# Side-chain changes in a nanobody directed at a flavodoxin-like domain

Target, a flavodoxin-like domain-containing protein from Actinomycetes: MDRPDPAPDQARDRGPGARALVAHESMFGNTRLVADAVARGLERAGVSTDVVDVAEAGAVGPTVPDYDVLVVGAPTHAFSLSRASSRAQAIEQGAPLDHEERGMREWLAEVPEPPPGAHHAATFDTRVTKVRHLPGSAAVKAARILRRHHYLVEDAPRSFYVEDLQGPLVAGEVHRAEEWGAELGAAQVARGRSPRA

Starting nanobody (VHH): QVQLQESGGGLVQAGGSLRLSCAASGIIISEHHMAWYRQTPGKQRERIAIITTMGRIQYVDSVKGRFTISRDDAKNTMYLQMNSLIPEDTAVYYCNLRLYIDGDLVKFWGRGTQVTVSS

Backbone model:
């Protein structure tokens, strides 16, 4: 009895591709713009990407280890991740009042430890251009936290610059963020062709 | 010791008004963000209004235009004027003071005051 071979286009249906989560904190909208650009880069490289604001209700805590790539981004406050007190100061300068209680530091504390195996992450921040020479940033702090929770953070923490505290982003930073997202996505696609142990 | 005492709750007919007060002791309220929360049975506390040290104010949409948060620094007292009340405003209302210890938020609460709006 003859059976036809599967059609060639059916041979390309291999199930779900790689998935990324871009989690961000944003007080004045600039970090959100970077997060969205990173997500576009990831999507362009073939990685299906969700974007979440860590201050919003329902942000994805328990399912974070289910993503193949975790990208986290936050504005730099006093050379680190924000705390409620520094967010309160940003609020006095016009940031949304409902962002006081929860930032990236609090969100990262809620992320479950991943199961054994390689769990990849990358970090970025926004910083005012005039402090670009100074050490310490939200992305560096976030990377340290993620490594302590057994994430593999292989890319150097990445800074994207704003002209002033409230913005705008320096010209070209949105494009640079999108290209970086595409690099992260390409790396994940290359890894996803090898079975996990 | 920080203490917050709410007053002014009670039963009111729909369309009516109430003014809640929160008297504070052991702390100067003008140096802190302050908020009103409310809670109905079976639901989480909801922040409905907040006032900052510099006087920025935000409300949730369900109370905008009907409720007004204010404070009197001389009396160390925060207020919530509640106008055009509807049965959905029935809840326990809590005064909240926001303090930062080592950069982390610590919230202080009053005991709450019941507001009941009858049809």
């Amino acid at each position: 009895m003859d059976r036809p071979d599967p059609a060639p286009d059916q041979a390309r249906d291999r199930g779900p591709g790689a998935r990324a989560l871009v989690a961000h904190e944003s007080m004045f909208g600039n970090t959100r713009l970077v997060a969205d650009a990173v997500a576009r880069g990831l999507e362009r490289a073939g990685v299906s990407t969700d974007v979440v604001d860590v201050a919003e209700a329902g942000a994805v805590g328990p399912t974070v280890p289910d993503y193949d790539v975790l990208v986290v981004g936050a504005p730099t406050h006093a050379f680190s991740l924000s705390r409620a007190s520094s967010r309160a100061q940003a609020i006095e300068q016009g940031a949304p009042l409902d962002h006081e209680e929860r930032g990236m530091r609090e969100w990262l504390a809620e992320v479950p430890e991943p199961p054994p195996g390689a769990h990849h992450a990358a970090t970025f921040d926004t910083r005012v251009t005039k402090v670009r020479h100074l050490p310490g940033s939200a992305a560096v702090k976030a990377a340290r936290i993620l490594r302590r929770h057994h994430y593999l953070v292989e890319d150097a923490p990445r800074s994207f610059y704003v002209e002033d505290l409230q913005g705008p982003l320096v010209a070209g930073e949105v494009h640079r963020a999108e290209e970086w997202g595409a690099e992260l996505g390409a790396a994940q696609v290359a890894r996803g062709r090898s079975p996990r142990a | 010791q920080v203490q917050l005492q709410e007053s002014g709750g009670g039963l009111v007919q729909a369309g009516g008004s109430l003014r809640l007060s929160c008297a504070a002791s052991g702390i100067i309220i003008s140096e802190h963000h302050m908020a009103w929360y409310r809670q109905t049975p079976g639901k989480q506390r909801e922040r409905i209004a907040i006032i900052t040290t510099m006087g920025r104010i935000q409300y949730v949409d369900s109370v905008k235009g009907r409720f007004t948060i204010s404070r009197d620094d001389a009396k160390n007292t925060m207020y919530l004027q509640m106008n055009s009340l509807i049965p959905e405003d029935t809840a326990v209302y809590y005064c909240n003071l926001r303090l930062y210890i080592d950069g982390d938020l610590v919230k202080f609460w009053g005991r709450g005051t019941q507001v009941t709006v009858s049809s």

The site comprised the target's helical residues Ala84, Ser85, Ala88, Ile91, Glu92 and Glu106, together with its loop residues Arg83, Gly94, Ala95, Leu97, Glu100 and Glu101. In the starting complex, the nanobody's CDR1 and CDR2 met Glu92, while framework and CDR2 side chains gathered around Leu97. CDR3 extended from the Arg83–Ser85 stretch to Glu100 and Glu101.

All structures and binding changes described here were computed, and none was measured. Each mutant was made from, and compared with, the best design so far, termed the reference. Residues are numbered sequentially along each chain, without an antibody numbering scheme, and all mutations are in the nanobody.

## CDR2 at Glu92 and Leu97

The M54K/Q58G mutant was predicted to bind more tightly than the starting design. Like the methionine before it, Lys54 lay against the target's Glu92 and hydrogen-bonded to it through the backbone. Gly58 gave up most of the contact that Gln58 had made with the target's Leu97. A positive charge may suit the acidic surroundings of position 54, although no salt bridge appeared and the gain could not be assigned to either mutation alone. Both were carried forward in the new reference.

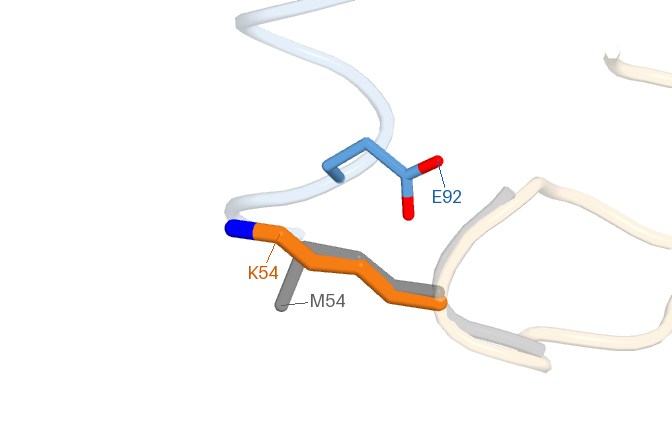
M54K beside the target's Glu92, with the old side chain in gray, the new one in orange and the target residue in blue. Throughout, dashed lines are the polar contacts of just the one model drawn; the discussion ignores those that don't recur across predictions.

T52N/R56L was predicted to bind far more weakly and was not kept. In the reference, Thr52 rested against the target's Glu92 and hydrogen-bonded to it. Arg56 donated hydrogen bonds to the target backbone at Ile91 and Ala95 while lying along Gly94 and Leu97. The mutant could not be placed reliably on the target, so its contacts were unknown. A leucine side chain cannot donate hydrogen bonds, and asparagine places its polar atoms differently from threonine, so either change might have loosened CDR2.

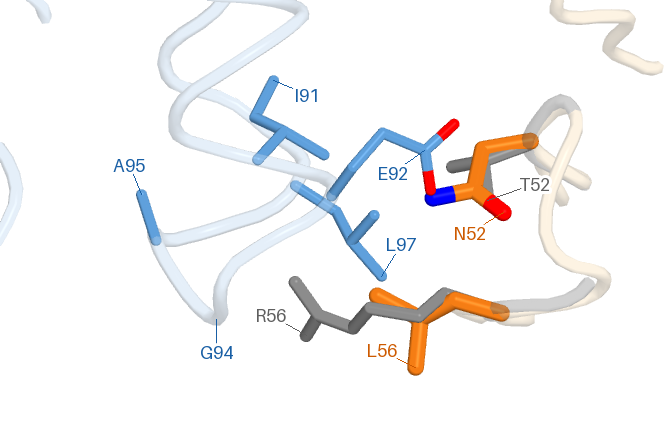
T52N/R56L laid onto the reference pose, with the target's Ile91, Glu92, Gly94, Ala95 and Leu97.

Much weaker binding was also predicted for T52S/L105P, which was set aside. Ser52 preserved the hydrogen bond to the target's Glu92 but, lacking threonine's methyl group, no longer fitted closely against it. In CDR3, Leu105 had leaned on the target's Glu101, whereas Pro105 met Ala84. The nanobody's His33 gained contacts with Ile91 and Glu100, and its Arg47 lost a hydrogen bond to the Leu97 backbone. Looser packing at position 52 and proline's constraint on the CDR3 backbone were both plausible causes.

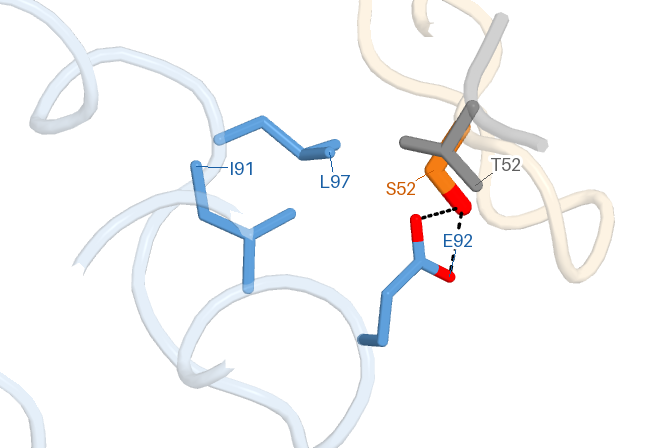
T52S with the target's Ile91, Glu92 and Leu97.

## CDR3 and CDR1 along the helix and acidic loop

The CDR3 mutant L105H/K107I was predicted to bind far more weakly, leaving the reference unchanged. Both original residues had engaged the target's Glu101, Leu105 through close packing and Lys107 through a salt bridge. No dependable arrangement emerged for the mutant. Isoleucine removed a charge that complemented the glutamate, and histidine replaced an aliphatic side chain with a polar ring, but their effects were not separated.

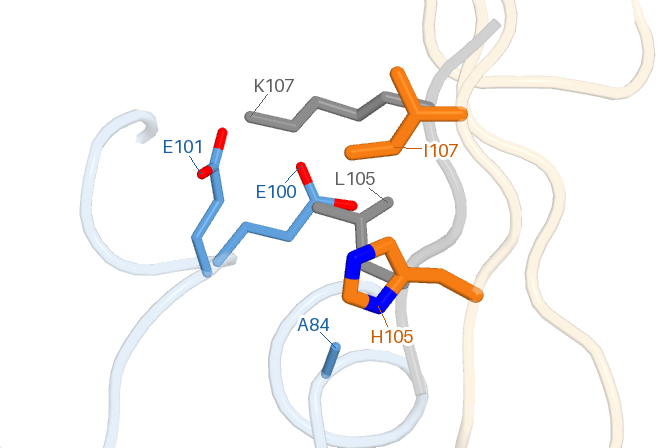
L105H/K107I laid onto the reference pose, near the target's Ala84, Glu100 and Glu101.

With the single CDR1 mutation H33W, the nanobody was predicted to bind more tightly. His33 had touched the target's Ala88 and hydrogen-bonded to Glu92. Trp33 preserved both interactions and spread its larger ring across Ile91, Glu92 and Glu100, which suggested that it filled the space more completely while still supplying a hydrogen-bond donor.

Nearby contacts also rearranged. The nanobody's Arg47 exchanged its hydrogen bond to the Leu97 backbone for a salt bridge with Glu100, Tyr37 lost its hydrogen bond to Glu101, and Ile50 drew away from Leu97. H33W joined M54K/Q58G in the reference.

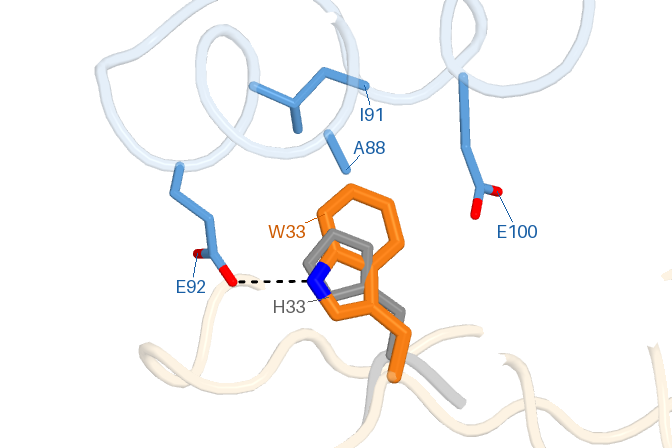
H33W among the target's Ala88, Ile91, Glu92 and Glu100.

I101S left predicted binding about the same and was not adopted. Neither isoleucine nor serine at this CDR3 position made a lasting contact with the target, which probably explained why a change in both size and polarity mattered so little.

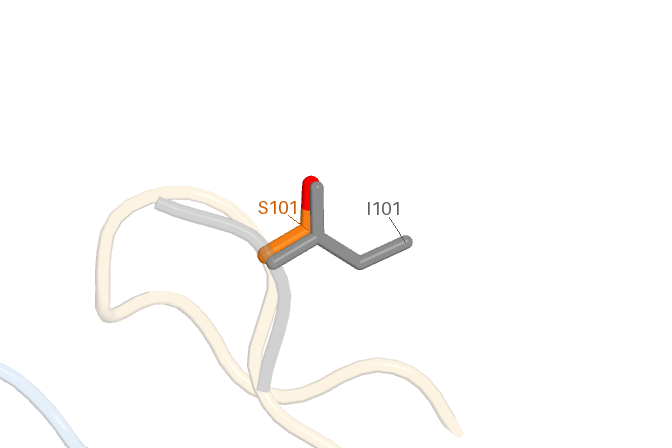
I101S, with no target residue close enough to be drawn.

For T52S/G103V, the prediction was much weaker binding, and the reference stood. Gly103, in CDR3, had formed backbone-to-backbone hydrogen bonds with the target's Ala84 and Ser85. The position of the mutant on the target was too uncertain to show whether these survived, or whether Ser52 still reached Glu92. A branched valine may fit poorly where two backbones approach so closely. However, T52S had also been present in an earlier mutant with a large predicted loss, so valine could not be singled out.

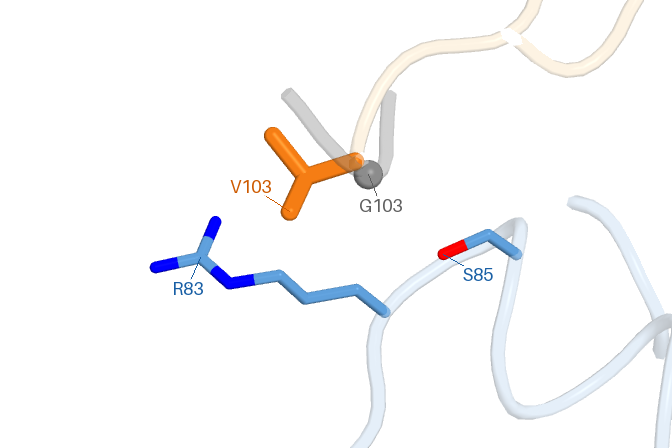
G103V beside the target's Arg83 and Ser85.

Predicted binding was essentially unchanged by E31D, which was not carried forward. The mutation shortened an acidic CDR1 side chain while preserving its charge, and neither form engaged the target consistently.

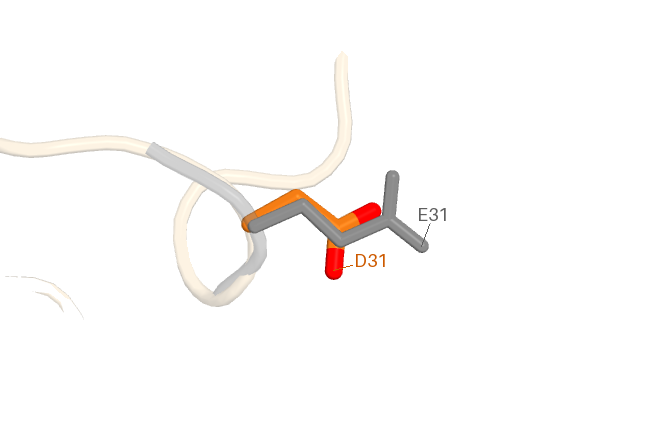
E31D, with no target residue within drawing range.

## The base of CDR2 and the tip of CDR3

I50N was predicted to bind far more weakly and was discarded. Ile50 only grazed the target's Glu100 in the reference, and the mutant had no well-defined placement, so direct contacts did not explain the size of the loss. Position 50 lies at the base of CDR2, where a hydrophobic side chain may support neighboring nanobody residues such as Trp33. A polar asparagine could have disturbed that support.

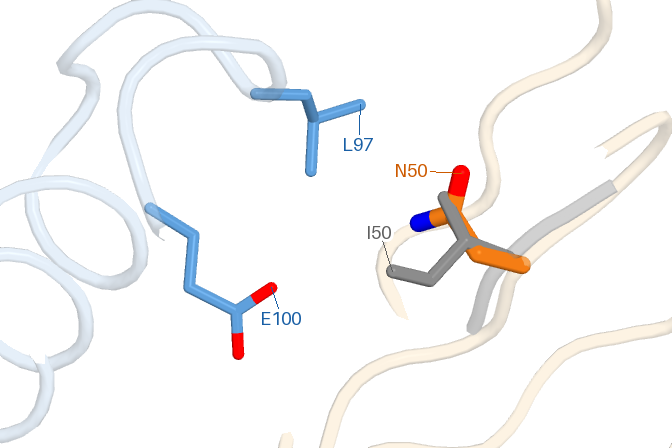
I50N laid onto the reference pose, with the target's Leu97 and Glu100.

The G103D mutant was predicted to bind more weakly and did not replace the reference. Asp103 retained glycine's backbone hydrogen bonds to the target's Ala84 and Ser85. It also pressed against Arg83 and Ser85 and added a hydrogen bond to Ser85, so the contacts alone gave no reason for the decline. One reading, consistent with the earlier valine mutant, was that this part of the loop prefers a backbone shape most accessible to glycine.

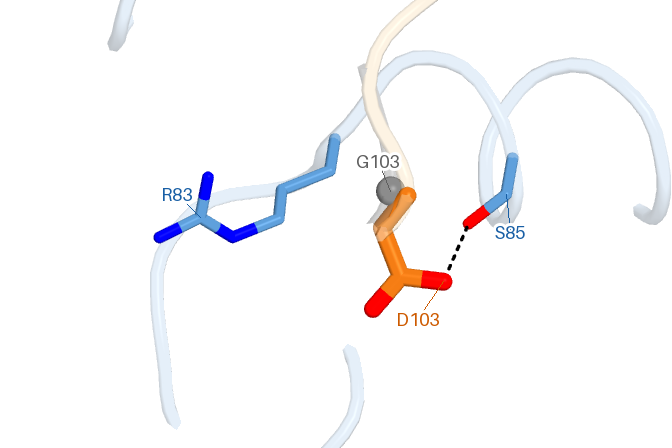
G103D beside the target's Arg83 and Ser85.

I101T/V106N made no appreciable difference to predicted binding and was not retained. Both CDR3 positions lacked persistent target contacts before and after mutation, although the nanobody's Arg98 settled more closely against the target's Glu100. Together with I101S, this indicated that position 101 tolerated small polar residues.

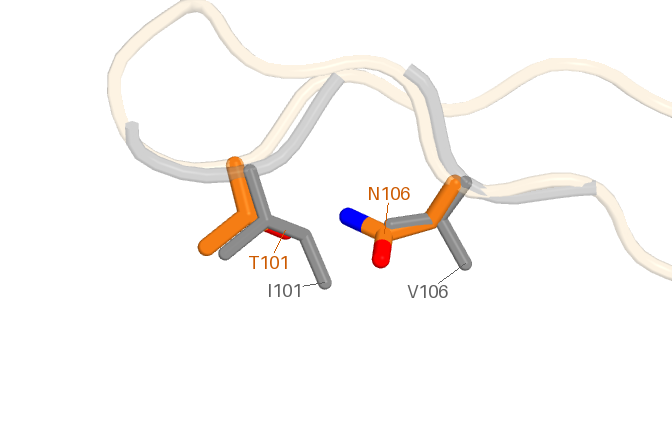
I101T/V106N, with no target residue near enough to be shown.

## Contacts with Glu92, Leu97 and Arg83

T52R was predicted to bind much more weakly and was dropped. Arg52 touched the target's Ile91 but lost both the hydrogen bond and the close fit that threonine had with Glu92. The nanobody's Arg56 also separated from Leu97, and its Asp104 no longer lay near the target's like-charged Glu106. Despite its complementary charge, arginine formed no salt bridge with Glu92. Considered with the serine and asparagine mutants, this suggested a requirement for threonine's particular shape and hydroxyl position, although only arginine was tested alone.

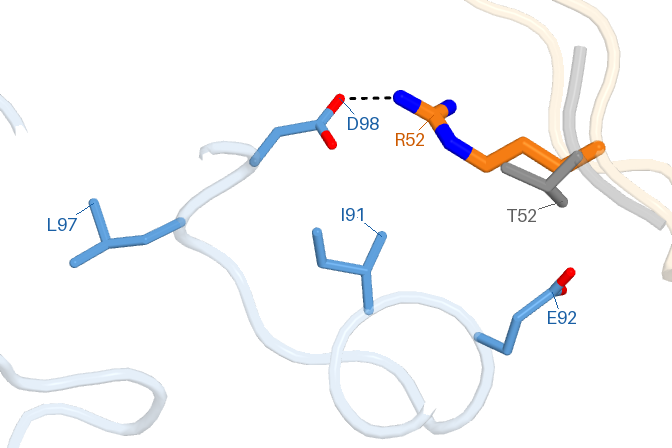
T52R with the target's Ile91, Glu92, Leu97 and Asp98.

W33F/G58Q was predicted to bind about as tightly as the reference, which was kept. Phe33 still covered the target's Ala88, Ile91 and Glu92, but lacked tryptophan's hydrogen bond to Glu92 and its reach to Glu100. The restored Gln58 lay against the target's Leu97, as the nanobody's Ile50 and Thr52 now did, and its Arg98 nestled against Glu100. Either a large aromatic ring was sufficient at position 33, or the added packing elsewhere offset what was lost.

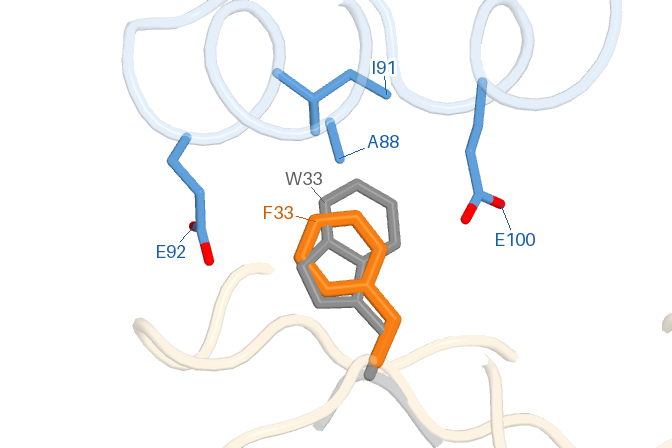
W33F among the target's Ala88, Ile91, Glu92 and Glu100.

Weaker binding was predicted for the CDR2 mutant I57F/G58S, and it was not pursued. Phe57, like Ile57, only brushed the target's Leu97, while Ser58 made fuller contact with that residue than glycine had. These contacts did not account for the loss, and neither mutation was tested alone. Added contact between position 58 and Leu97 was thus no guarantee of a predicted gain.

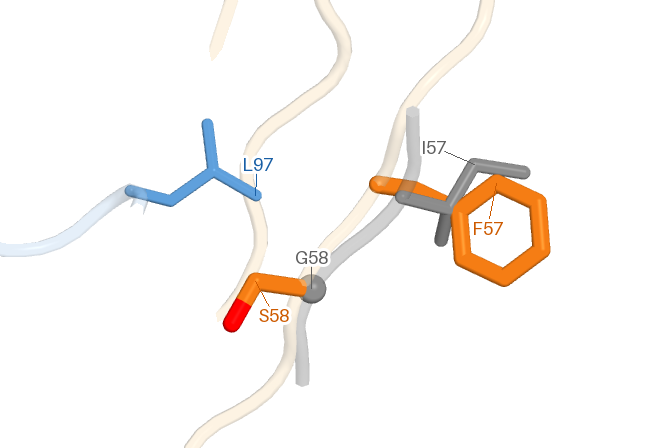
I57F/G58S near the target's Leu97.

D104T was predicted to bind far more weakly and was not adopted. Asp104, in CDR3, had formed a salt bridge with the target's Arg83 while sitting close to the like-charged Glu106. Thr104 held no stable contact with the target, and the nanobody shifted its position. The salt bridge therefore appeared to anchor this end of CDR3 and to outweigh any repulsion from Glu106.

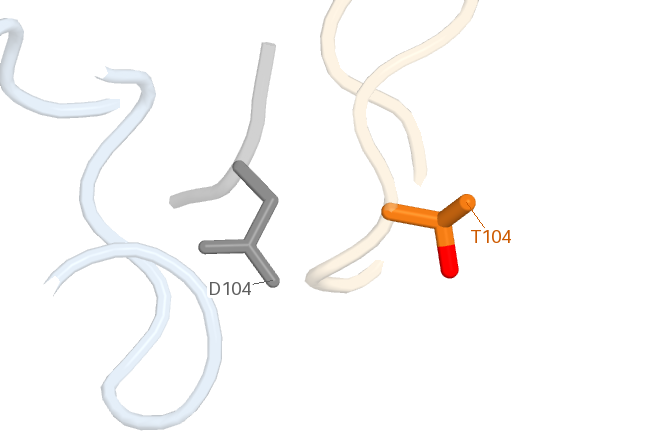
D104T, with the old nanobody laid onto the new pose and no target residue close enough to be drawn.

## The interface as a whole

The best design carried H33W/M54K/Q58G and was predicted to bind far more tightly than the starting nanobody, with moderate confidence in the modelled interface.

Final nanobody: QVQLQESGGGLVQAGGSLRLSCAASGIIISEHWMAWYRQTPGKQRERIAIITTKGRIGYVDSVKGRFTISRDDAKNTMYLQMNSLIPEDTAVYYCNLRLYIDGDLVKFWGRGTQVTVSS

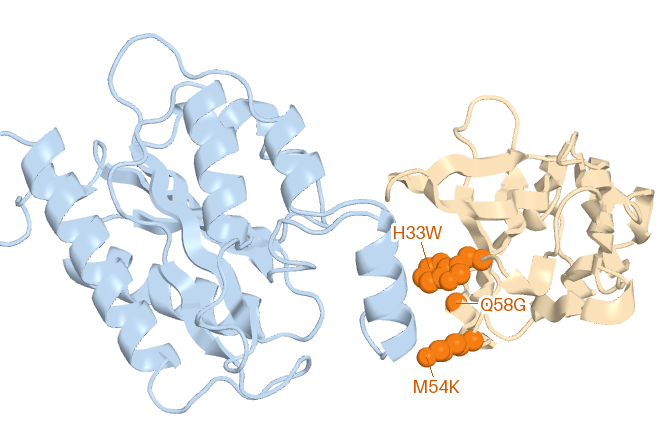
The whole final complex, with the target in pale blue, the nanobody in pale orange and the side chains that differ from the start as orange spheres.

The predictions favored a large aromatic residue at nanobody position 33, covering the target's Ala88, Ile91 and Glu92, with tryptophan supported by a single mutation. Around Glu92 they favored hydrogen bonds from Thr52, Thr53 and the backbone of position 54, where lysine was beneficial in combination with Gly58. Arg56 complemented the target backbone at Ile91 and Ala95, and hydrophobic Ile50 was preferred to asparagine despite its slight contact.

At the Arg83–Ser85 stretch, the predictions favored glycine at nanobody position 103 for backbone pairing and an acidic residue at 104 for the salt bridge. In the best model, the target's Glu100 and Glu101 were met by the positive charges of Arg47, Arg98 and Lys107, with Tyr100 and Leu105 packed alongside, although none of these was varied alone. Nanobody positions 31, 101 and 106 tolerated the changes tried. The predictions argued against replacing Thr52 or Gly103, making position 50 polar, neutralizing Asp104, or altering Leu105 and Lys107 together.